# Nanobody design against a PilZ domain-containing protein

The target was a PilZ domain-containing protein from unclassified Xanthomonadaceae.

Target sequence: MNSEYRKAPRRRLDFRLEVIDSMTESQVGEILDISATGLKIHSNRPLGIDALFQWRFLMPDTAQPEIVECGIQVIWANPADAGHYTMGVRFIQIGQEMRERLRHWCRQIPL

Starting nanobody, numbered sequentially along the chain: QVQLQESGGGLVQAGGSLRLSCAASGNVFGSYYTGWYRQAPGKEREFVAAIIYGGRLSYADSVKGRFTISRDNAKNTVYLQMNSLKPEDTAVYYCASNLLRYWGQGTQVTVSS

Folding the sequences together gives this model.
Amino acid sequence: MNSEYRKAPRRRLDFRLEVIDSMTESQVGEILDISATGLKIHSNRPLGIDALFQWRFLMPDTAQPEIVECGIQVIWANPADAGHYTMGVRFIQIGQEMRERLRHWCRQIPL
Amino acid sequence: QVQLQESGGGLVQAGGSLRLSCAASGNVFGSYYTGWYRQAPGKEREFVAAIIYGGRLSYADSVKGRFTISRDNAKNTVYLQMNSLKPEDTAVYYCASNLLRYWGQGTQVTVSS
């Protein structure tokens, strides 16, 4: 257990929340889980490892939807079912208040 | 290239009902966030209701139990059923899609006491 240097808690979504590329306005995929430091997503696009993007998604922590704008870096990508991928990304730019809200929300039901 | 058009607003007495519609050009509602917002004179635009990906519904506390959002993908239309209307529901109502990228022109709802 690495409680001394706890990783940011992750929280799995019981529904898929879409991610949109803010530069192209294209749907990238759906979020599978979230932490204060990154996302795991399901996509039909093979994004390159280390590639950088500007994305947006809904903040999941309230009944009133608010949009998170963020910069991300692709850290890993694995094939899934035919033509689909699971990918891990980290936030390289995200508002500090948004990061803290994600951390709080994830702690409520950590997995 | 995506255009949203609201309709169904009007004048109604307190306690009454209205149904708003938001028709979209193109096939925009099947995969994307769609929501209703409203703006009263002199106030900031506020969230009312949304359908998010996967069909989950979200409502502002002020409208829970009175308003119902729904979608008809065959008609490319999202609805807001507003029951038990109050004077404080008076506002211009807007629909939005694609995580707030596209907005309609708005429809006025006026609730008299």

All structures and effects on binding described here were computed predictions, not measurements.

## Variant 1

With p.Ile52Val + p.Asn98Tyr + p.Arg101Gly in the binder, predicted binding was reduced relative to the starting design, which remained the current lead. Originally, Ile52 in CDR2 lay against target Leu58. In CDR3, the Asn98 backbone hydrogen-bonded to target Arg56, and Arg101 formed a salt bridge with target Glu25. The variant could not be placed reliably on the target. Glycine cannot supply that charge pair, but the effects of the three substitutions were inseparable.

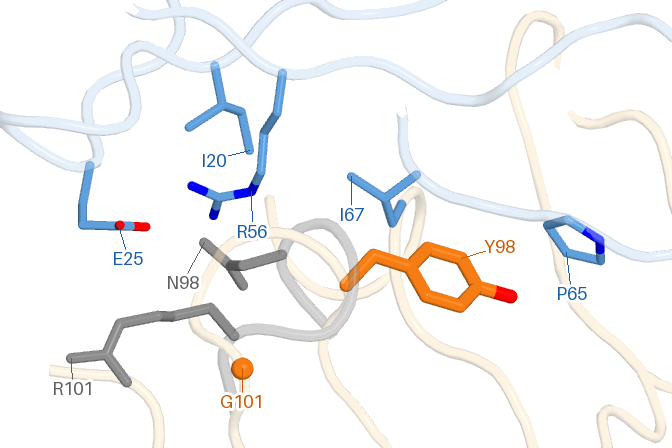
Substitutions p.Asn98Tyr + p.Arg101Gly are overlaid on the earlier pose near target Glu25 and Arg56, with old side chains gray, new ones orange and target residues blue. The close-ups each come from a single predicted structure, whose polar contacts are dashed; the text goes by what most predictions agree on, which may be fewer bonds.

## Variant 2

The pair p.Tyr32Glu + p.Leu99Tyr reduced predicted binding. In the current lead, Tyr32 of CDR1 rested on target Glu18, while Leu99 of CDR3 nestled among target Ile20, Arg56 and Ile67. No dependable complex emerged. Glutamate may have been repelled by target Glu18, or tyrosine may have been too bulky for the leucine site.

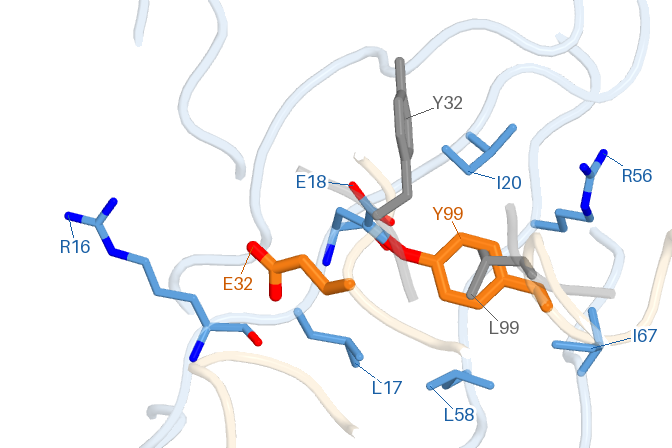
Substitutions p.Tyr32Glu + p.Leu99Tyr are shown with target Glu18, Ile20, Arg56 and Ile67.

## Variant 3

For p.Tyr32Ser + p.Ile52Leu + p.Arg101Lys, predicted binding was reduced. The replaced side chains had touched target Glu18, Leu58 and Glu25, respectively. Lysine preserved the positive charge and leucine the hydrophobicity, but the variant's placement was too uncertain to reveal what had been lost.

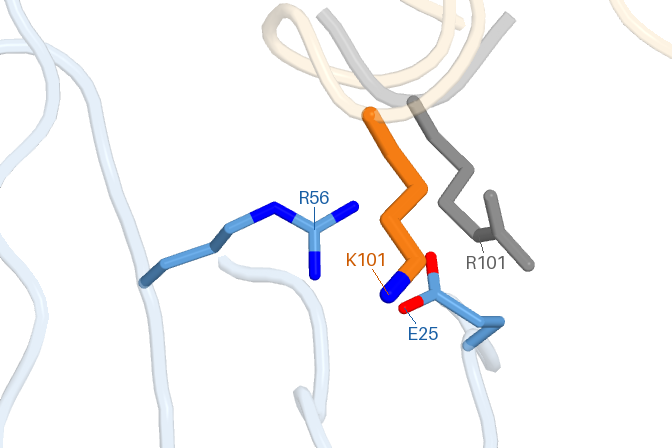
Substitution p.Arg101Lys appears beside target Glu25 and Arg56.

## Variant 4

On its own, p.Tyr53Lys in CDR2 reduced predicted binding. The tyrosine had leaned on target Arg16 and hydrogen-bonded to target Glu30. A positive charge beside that arginine may have been unfavorable, although there was no trustworthy pose to confirm this.

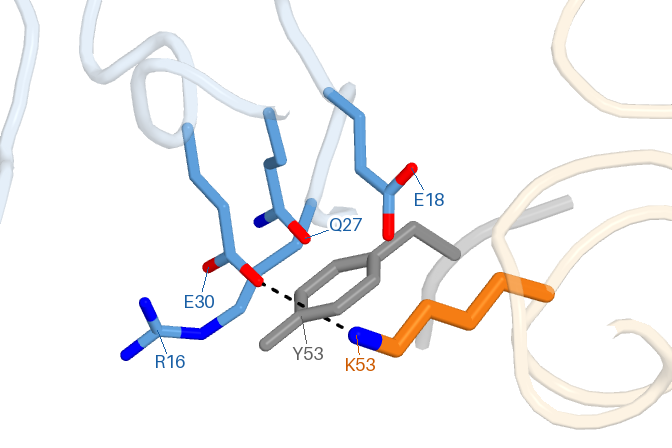
Substitution p.Tyr53Lys is shown with target Arg16 and Glu30.

## Variant 5

After p.Leu99Phe alone, predicted binding was reduced, and the binding arrangement became uncertain. Phenylalanine is also hydrophobic, so the site formed by target Ile20, Arg56 and Ile67 probably selected for shape, preferring branched leucine to a larger, flat ring.

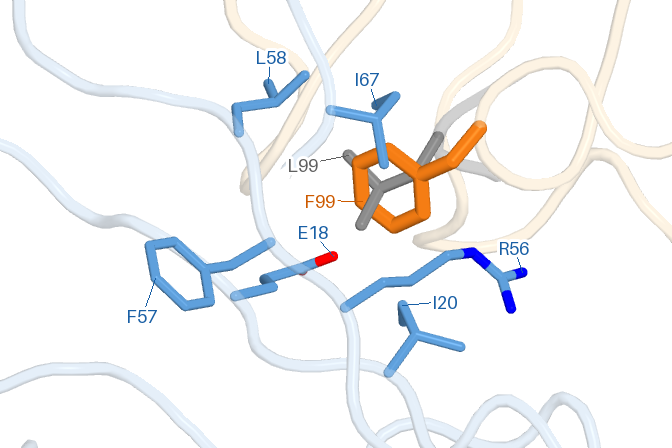
Substitution p.Leu99Phe is drawn among target Ile20, Arg56 and Ile67.

## Variant 6

Combining p.Ile52Leu + p.Gly54Arg + p.Arg101Pro reduced predicted binding and left no reliable pose. Binder Gly54 had grazed target Arg16, so arginine there risked repulsion. Proline at 101 removed the charge paired with target Glu25 and may also have strained CDR3. Neither explanation was tested separately.

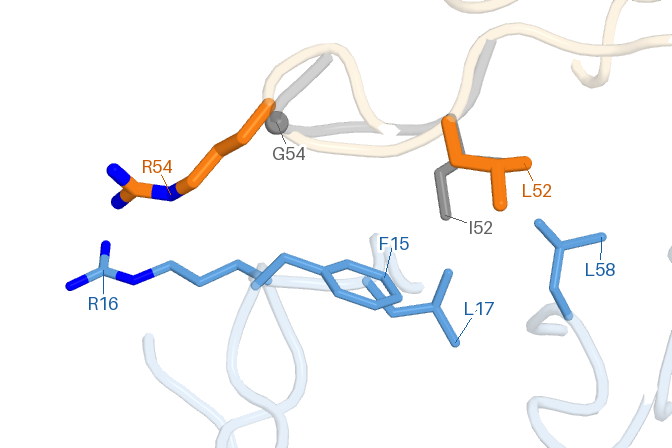
Substitutions p.Ile52Leu + p.Gly54Arg are overlaid on the earlier pose near target Phe15, Arg16 and Leu58.

## Variant 7

With p.Tyr32Ser + p.Leu57Ile + p.Leu100Pro, predicted binding was reduced, so the starting design was still the current lead. Binder Tyr32 had contacted target Glu18, and binder Leu100 target Ile67, whereas binder Leu57 had no consistent partner. The new contacts could not be established. Proline might have disturbed the backbone next to binder Leu99.

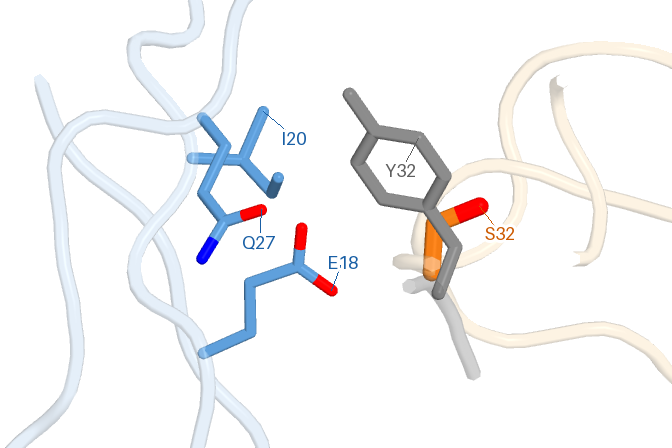
Substitution p.Tyr32Ser appears with target Glu18, Ile20 and Gln27.

## Variant 8

The CDR2 pair p.Tyr53Gln + p.Ser58Ile improved predicted binding and became the current lead. Where tyrosine had met target Arg16 and Glu30, glutamine lay against target Glu30 and hydrogen-bonded to both it and target Gln27. A neutral amide, able to donate and accept hydrogen bonds, plausibly suited this polar patch. Binder Ile58 gave up serine's hydrogen bond to the target Ala63 backbone and only brushed that residue. Neither substitution could be credited alone.

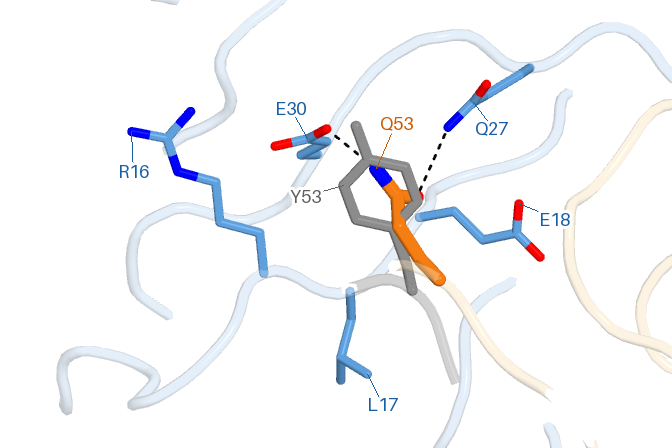
Substitution p.Tyr53Gln is shown with target Arg16, Gln27 and Glu30.

## Variant 9

Introducing p.Gly30Pro in CDR1 improved predicted binding, and it was carried forward. Glycine had skimmed target Glu25 and Gln27, and proline only skimmed target Glu18 and Gln27. Meanwhile, the binder Leu99 backbone lost a hydrogen bond to target Arg56. These contacts did not explain the gain. Proline restricts backbone motion and may have held the loop in a useful shape.

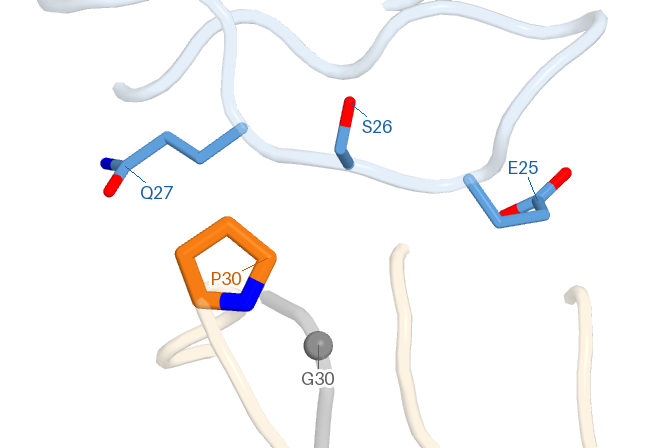
Substitution p.Gly30Pro is drawn near target Glu25, Ser26 and Gln27.

## Variant 10

For p.Ile52Leu + p.Arg56Gly in CDR2, predicted binding was greatly reduced. Leucine made only glancing contact with target Leu58, where isoleucine had packed, and glycine lost arginine's light touch on target Phe15. Elsewhere, binder Tyr32 stopped packing against target Glu18, and binder Gln53 lost hydrogen bonds to target Glu18 and Glu30. Such scattered losses suggested a loop shift, perhaps permitted by the flexible glycine.

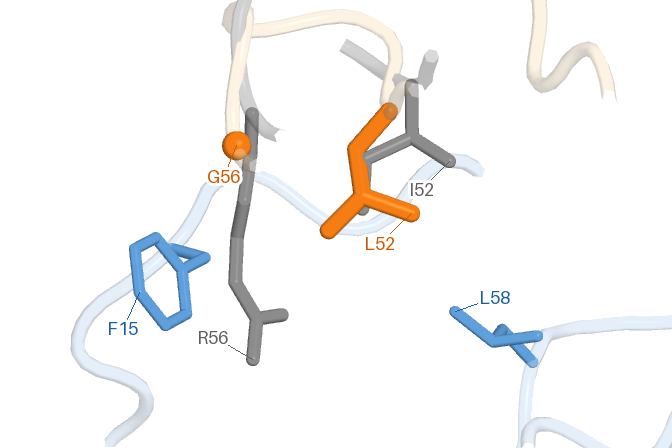
Substitutions p.Ile52Leu + p.Arg56Gly appear with target Phe15 and Leu58.

## Variant 11

Substitution p.Phe29His left predicted binding essentially unchanged and was not retained. Neither side chain at this CDR1 position engaged the target consistently. The backbone hydrogen bond between binder Leu99 and target Arg56 returned without evident benefit.

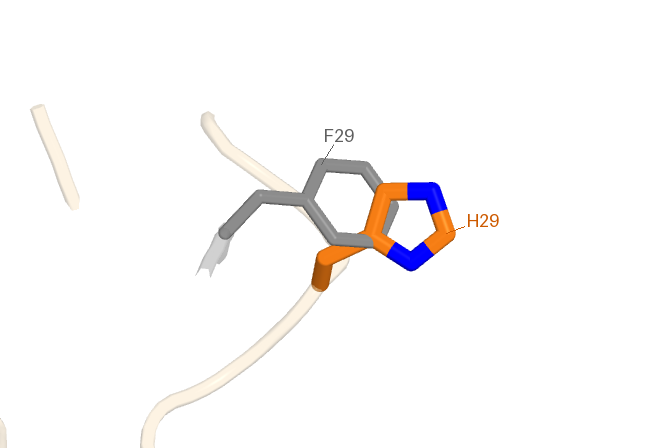
Substitution p.Phe29His is shown with no target residue close enough to draw.

## Variant 12

Together, p.Tyr32Leu + p.Arg56Asn + p.Ile58Met improved predicted binding, and this variant became the current lead. Binder Tyr32 had lain against target Glu18 and Gln27. Leucine instead contacted target Arg16, Glu18 and Glu30, presumably along their nonpolar stems, and kept the backbone hydrogen bond to target Glu18. Flexible methionine settled on target Pro65, which isoleucine had only grazed, while binder Asn56 stayed at the fringe of target Phe15.

The backbones of binder Gln53 and Leu99 gained hydrogen bonds to target Arg16 and Arg56, respectively. In exchange, binder Ile52 loosened from target Leu58, and Gln53 lost its packing against target Arg16 and its bond to the target Glu18 backbone. The gain belonged to the combination.

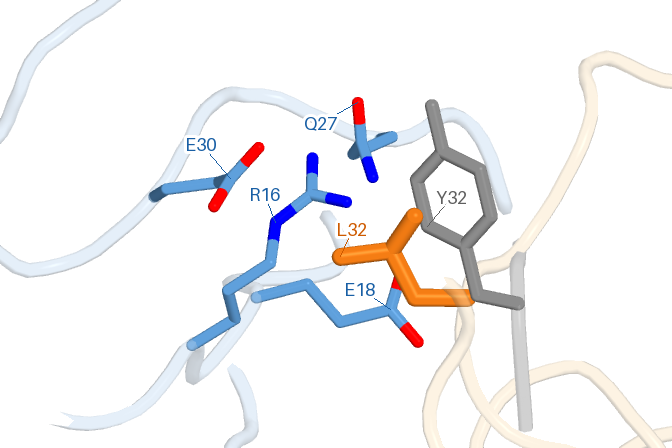
Substitution p.Tyr32Leu is drawn among target Arg16, Glu18, Gln27 and Glu30.

## Variant 13

With p.Leu32Ser + p.Ile52Leu + p.Gly54Arg, predicted binding was about unchanged, and the current lead was kept. Serine traded leucine's broad packing for a hydrogen bond to target Glu18. Binder Leu52 lay against target Phe15 and Leu58, while Arg54 formed a salt bridge with target Glu30 but approached the like-charged target Arg16.

Binder Gln53 exchanged its bond to target Arg16 for bonds to target Gln27 and Glu30, and binder Ser31 and Asn98 lost bonds to target Glu18 and Glu25, respectively. Gains and losses apparently balanced. Each substitution had earlier appeared in a variant with reduced predicted binding, a reminder that a combination says little about any one member.

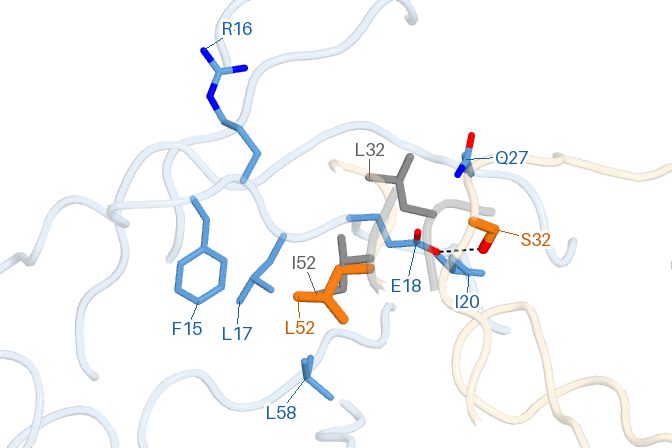
Substitutions p.Leu32Ser + p.Ile52Leu are shown with target Phe15, Glu18 and Leu58.

## Variant 14

The set p.Leu32Lys + p.Gly54Ser + p.Leu99Ile sharply reduced predicted binding. Lysine retained the backbone bond to target Glu18 but none of leucine's packing, and serine lost glycine's faint contact with target Arg16. Isoleucine kept the hydrophobic neighbors of position 99 yet lost both packing and hydrogen bonding with target Arg56, possibly because it branches closer to the backbone. Binder Tyr102 also came away from target Glu25.

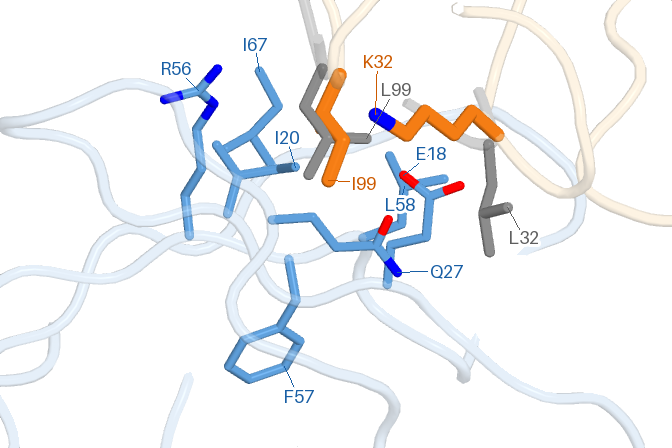
Substitutions p.Leu32Lys + p.Leu99Ile appear with target Glu18, Ile20, Arg56 and Ile67.

## Variant 15

After the reversion p.Pro30Gly, predicted binding was greatly reduced. Proline had merely brushed target Gln27, and glycine had no steady partner. However, binder Leu32 lost its packing against target Arg16, Glu18 and Glu30. This single substitution supported the inference that proline worked indirectly, by positioning CDR1.

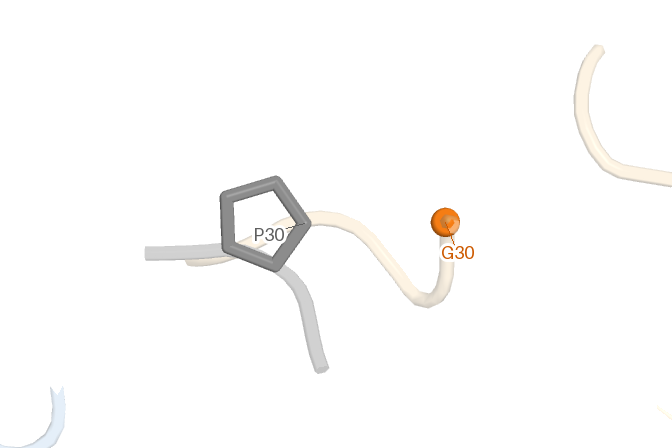
Substitution p.Pro30Gly is shown with the old binder overlaid on the new pose and no target residue close enough to draw.

## Variant 16

For p.Ser31Phe + p.Leu32His + p.Leu99Tyr, predicted binding was strongly reduced, with no credible pose. Phenylalanine lacked the hydroxyl through which binder Ser31 had bonded to target Glu18, and polar aromatic rings replaced two well-packed leucines. The outcome fitted a dislike of rings at position 99, though any of the three could have contributed.

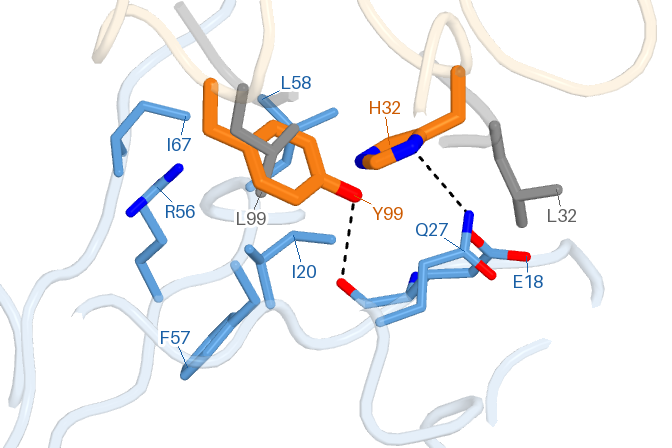
Substitutions p.Leu32His + p.Leu99Tyr are drawn with target Glu18, Ile20, Arg56 and Ile67.

## Variant 17

Combining p.Ile52Glu + p.Asn98Tyr + p.Arg101Lys greatly reduced predicted binding. Binder Ile52 had lightly touched target Arg16 and Leu58, Asn98 had hydrogen-bonded to the target Glu25 backbone, and Arg101 had paired with that glutamate's charge. The new complex could not be modelled with confidence. A charge beside target Leu58 or disrupted bonding around target Glu25 were both plausible causes.

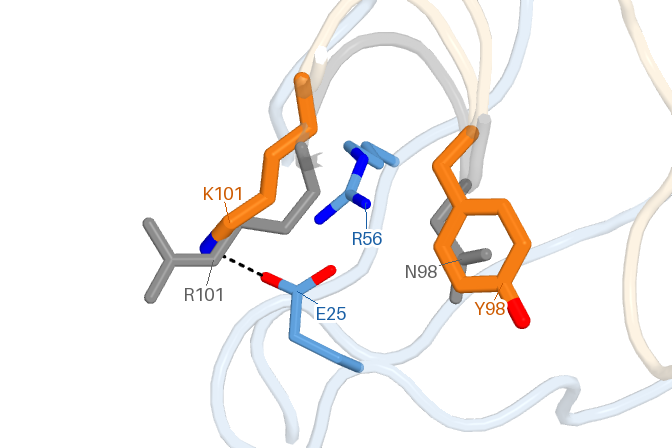
Substitutions p.Asn98Tyr + p.Arg101Lys appear beside target Glu25 and Arg56.

## The final design

Variant 12 was the best overall, with predicted binding greatly improved over the start and a confidently modelled interface. It carried p.Gly30Pro + p.Tyr32Leu + p.Tyr53Gln + p.Arg56Asn + p.Ser58Met.

Final sequence: QVQLQESGGGLVQAGGSLRLSCAASGNVFPSLYTGWYRQAPGKEREFVAAIIQGGNLMYADSVKGRFTISRDNAKNTVYLQMNSLKPEDTAVYYCASNLLRYWGQGTQVTVSS

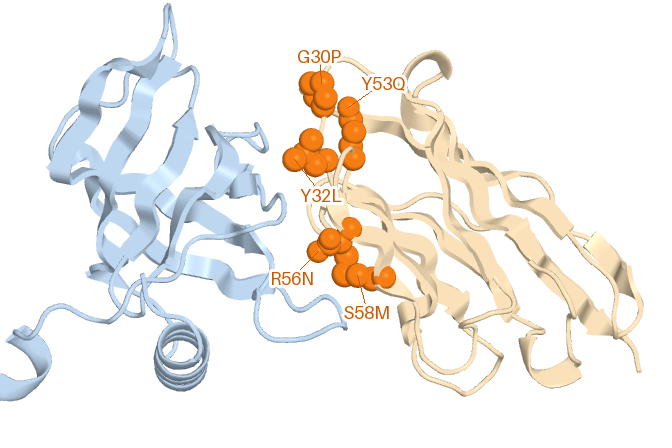
The final complex shows the target in pale blue and the binder in pale orange, with side chains that differ from the start as orange spheres.

## What the predictions favored

In CDR3, the predictions favored leucine at binder position 99, seated among target Ile20, Arg56, Phe57, Leu58 and Ile67, with hydrophobic Leu100 alongside. The binder's amide Asn98, positive Arg101 and aromatic Tyr102 engaged target Glu25, although none was tested alone.

In CDR1, they favored rigid proline at 30 and hydrogen bonds to target Glu18 from binder Ser31 and the backbones of Leu32 and Tyr33. Leucine at 32 supplied broad packing, though serine was tolerated in one combination. Elsewhere, the preferred design had neutral, polar glutamine at 53, while binder Tyr33, Met58 and framework Phe47 offered nonpolar surfaces to target Pro65.

The clearest things to avoid in the binder were glycine at 30, lysine at 53 and phenylalanine at 99, each of which reduced predicted binding by itself. On the weaker evidence of combinations, the predictions also disfavored tyrosine or isoleucine at 99, a charge at 32, glycine at 56, and the replacements tried for Asn98, Leu100 and Arg101.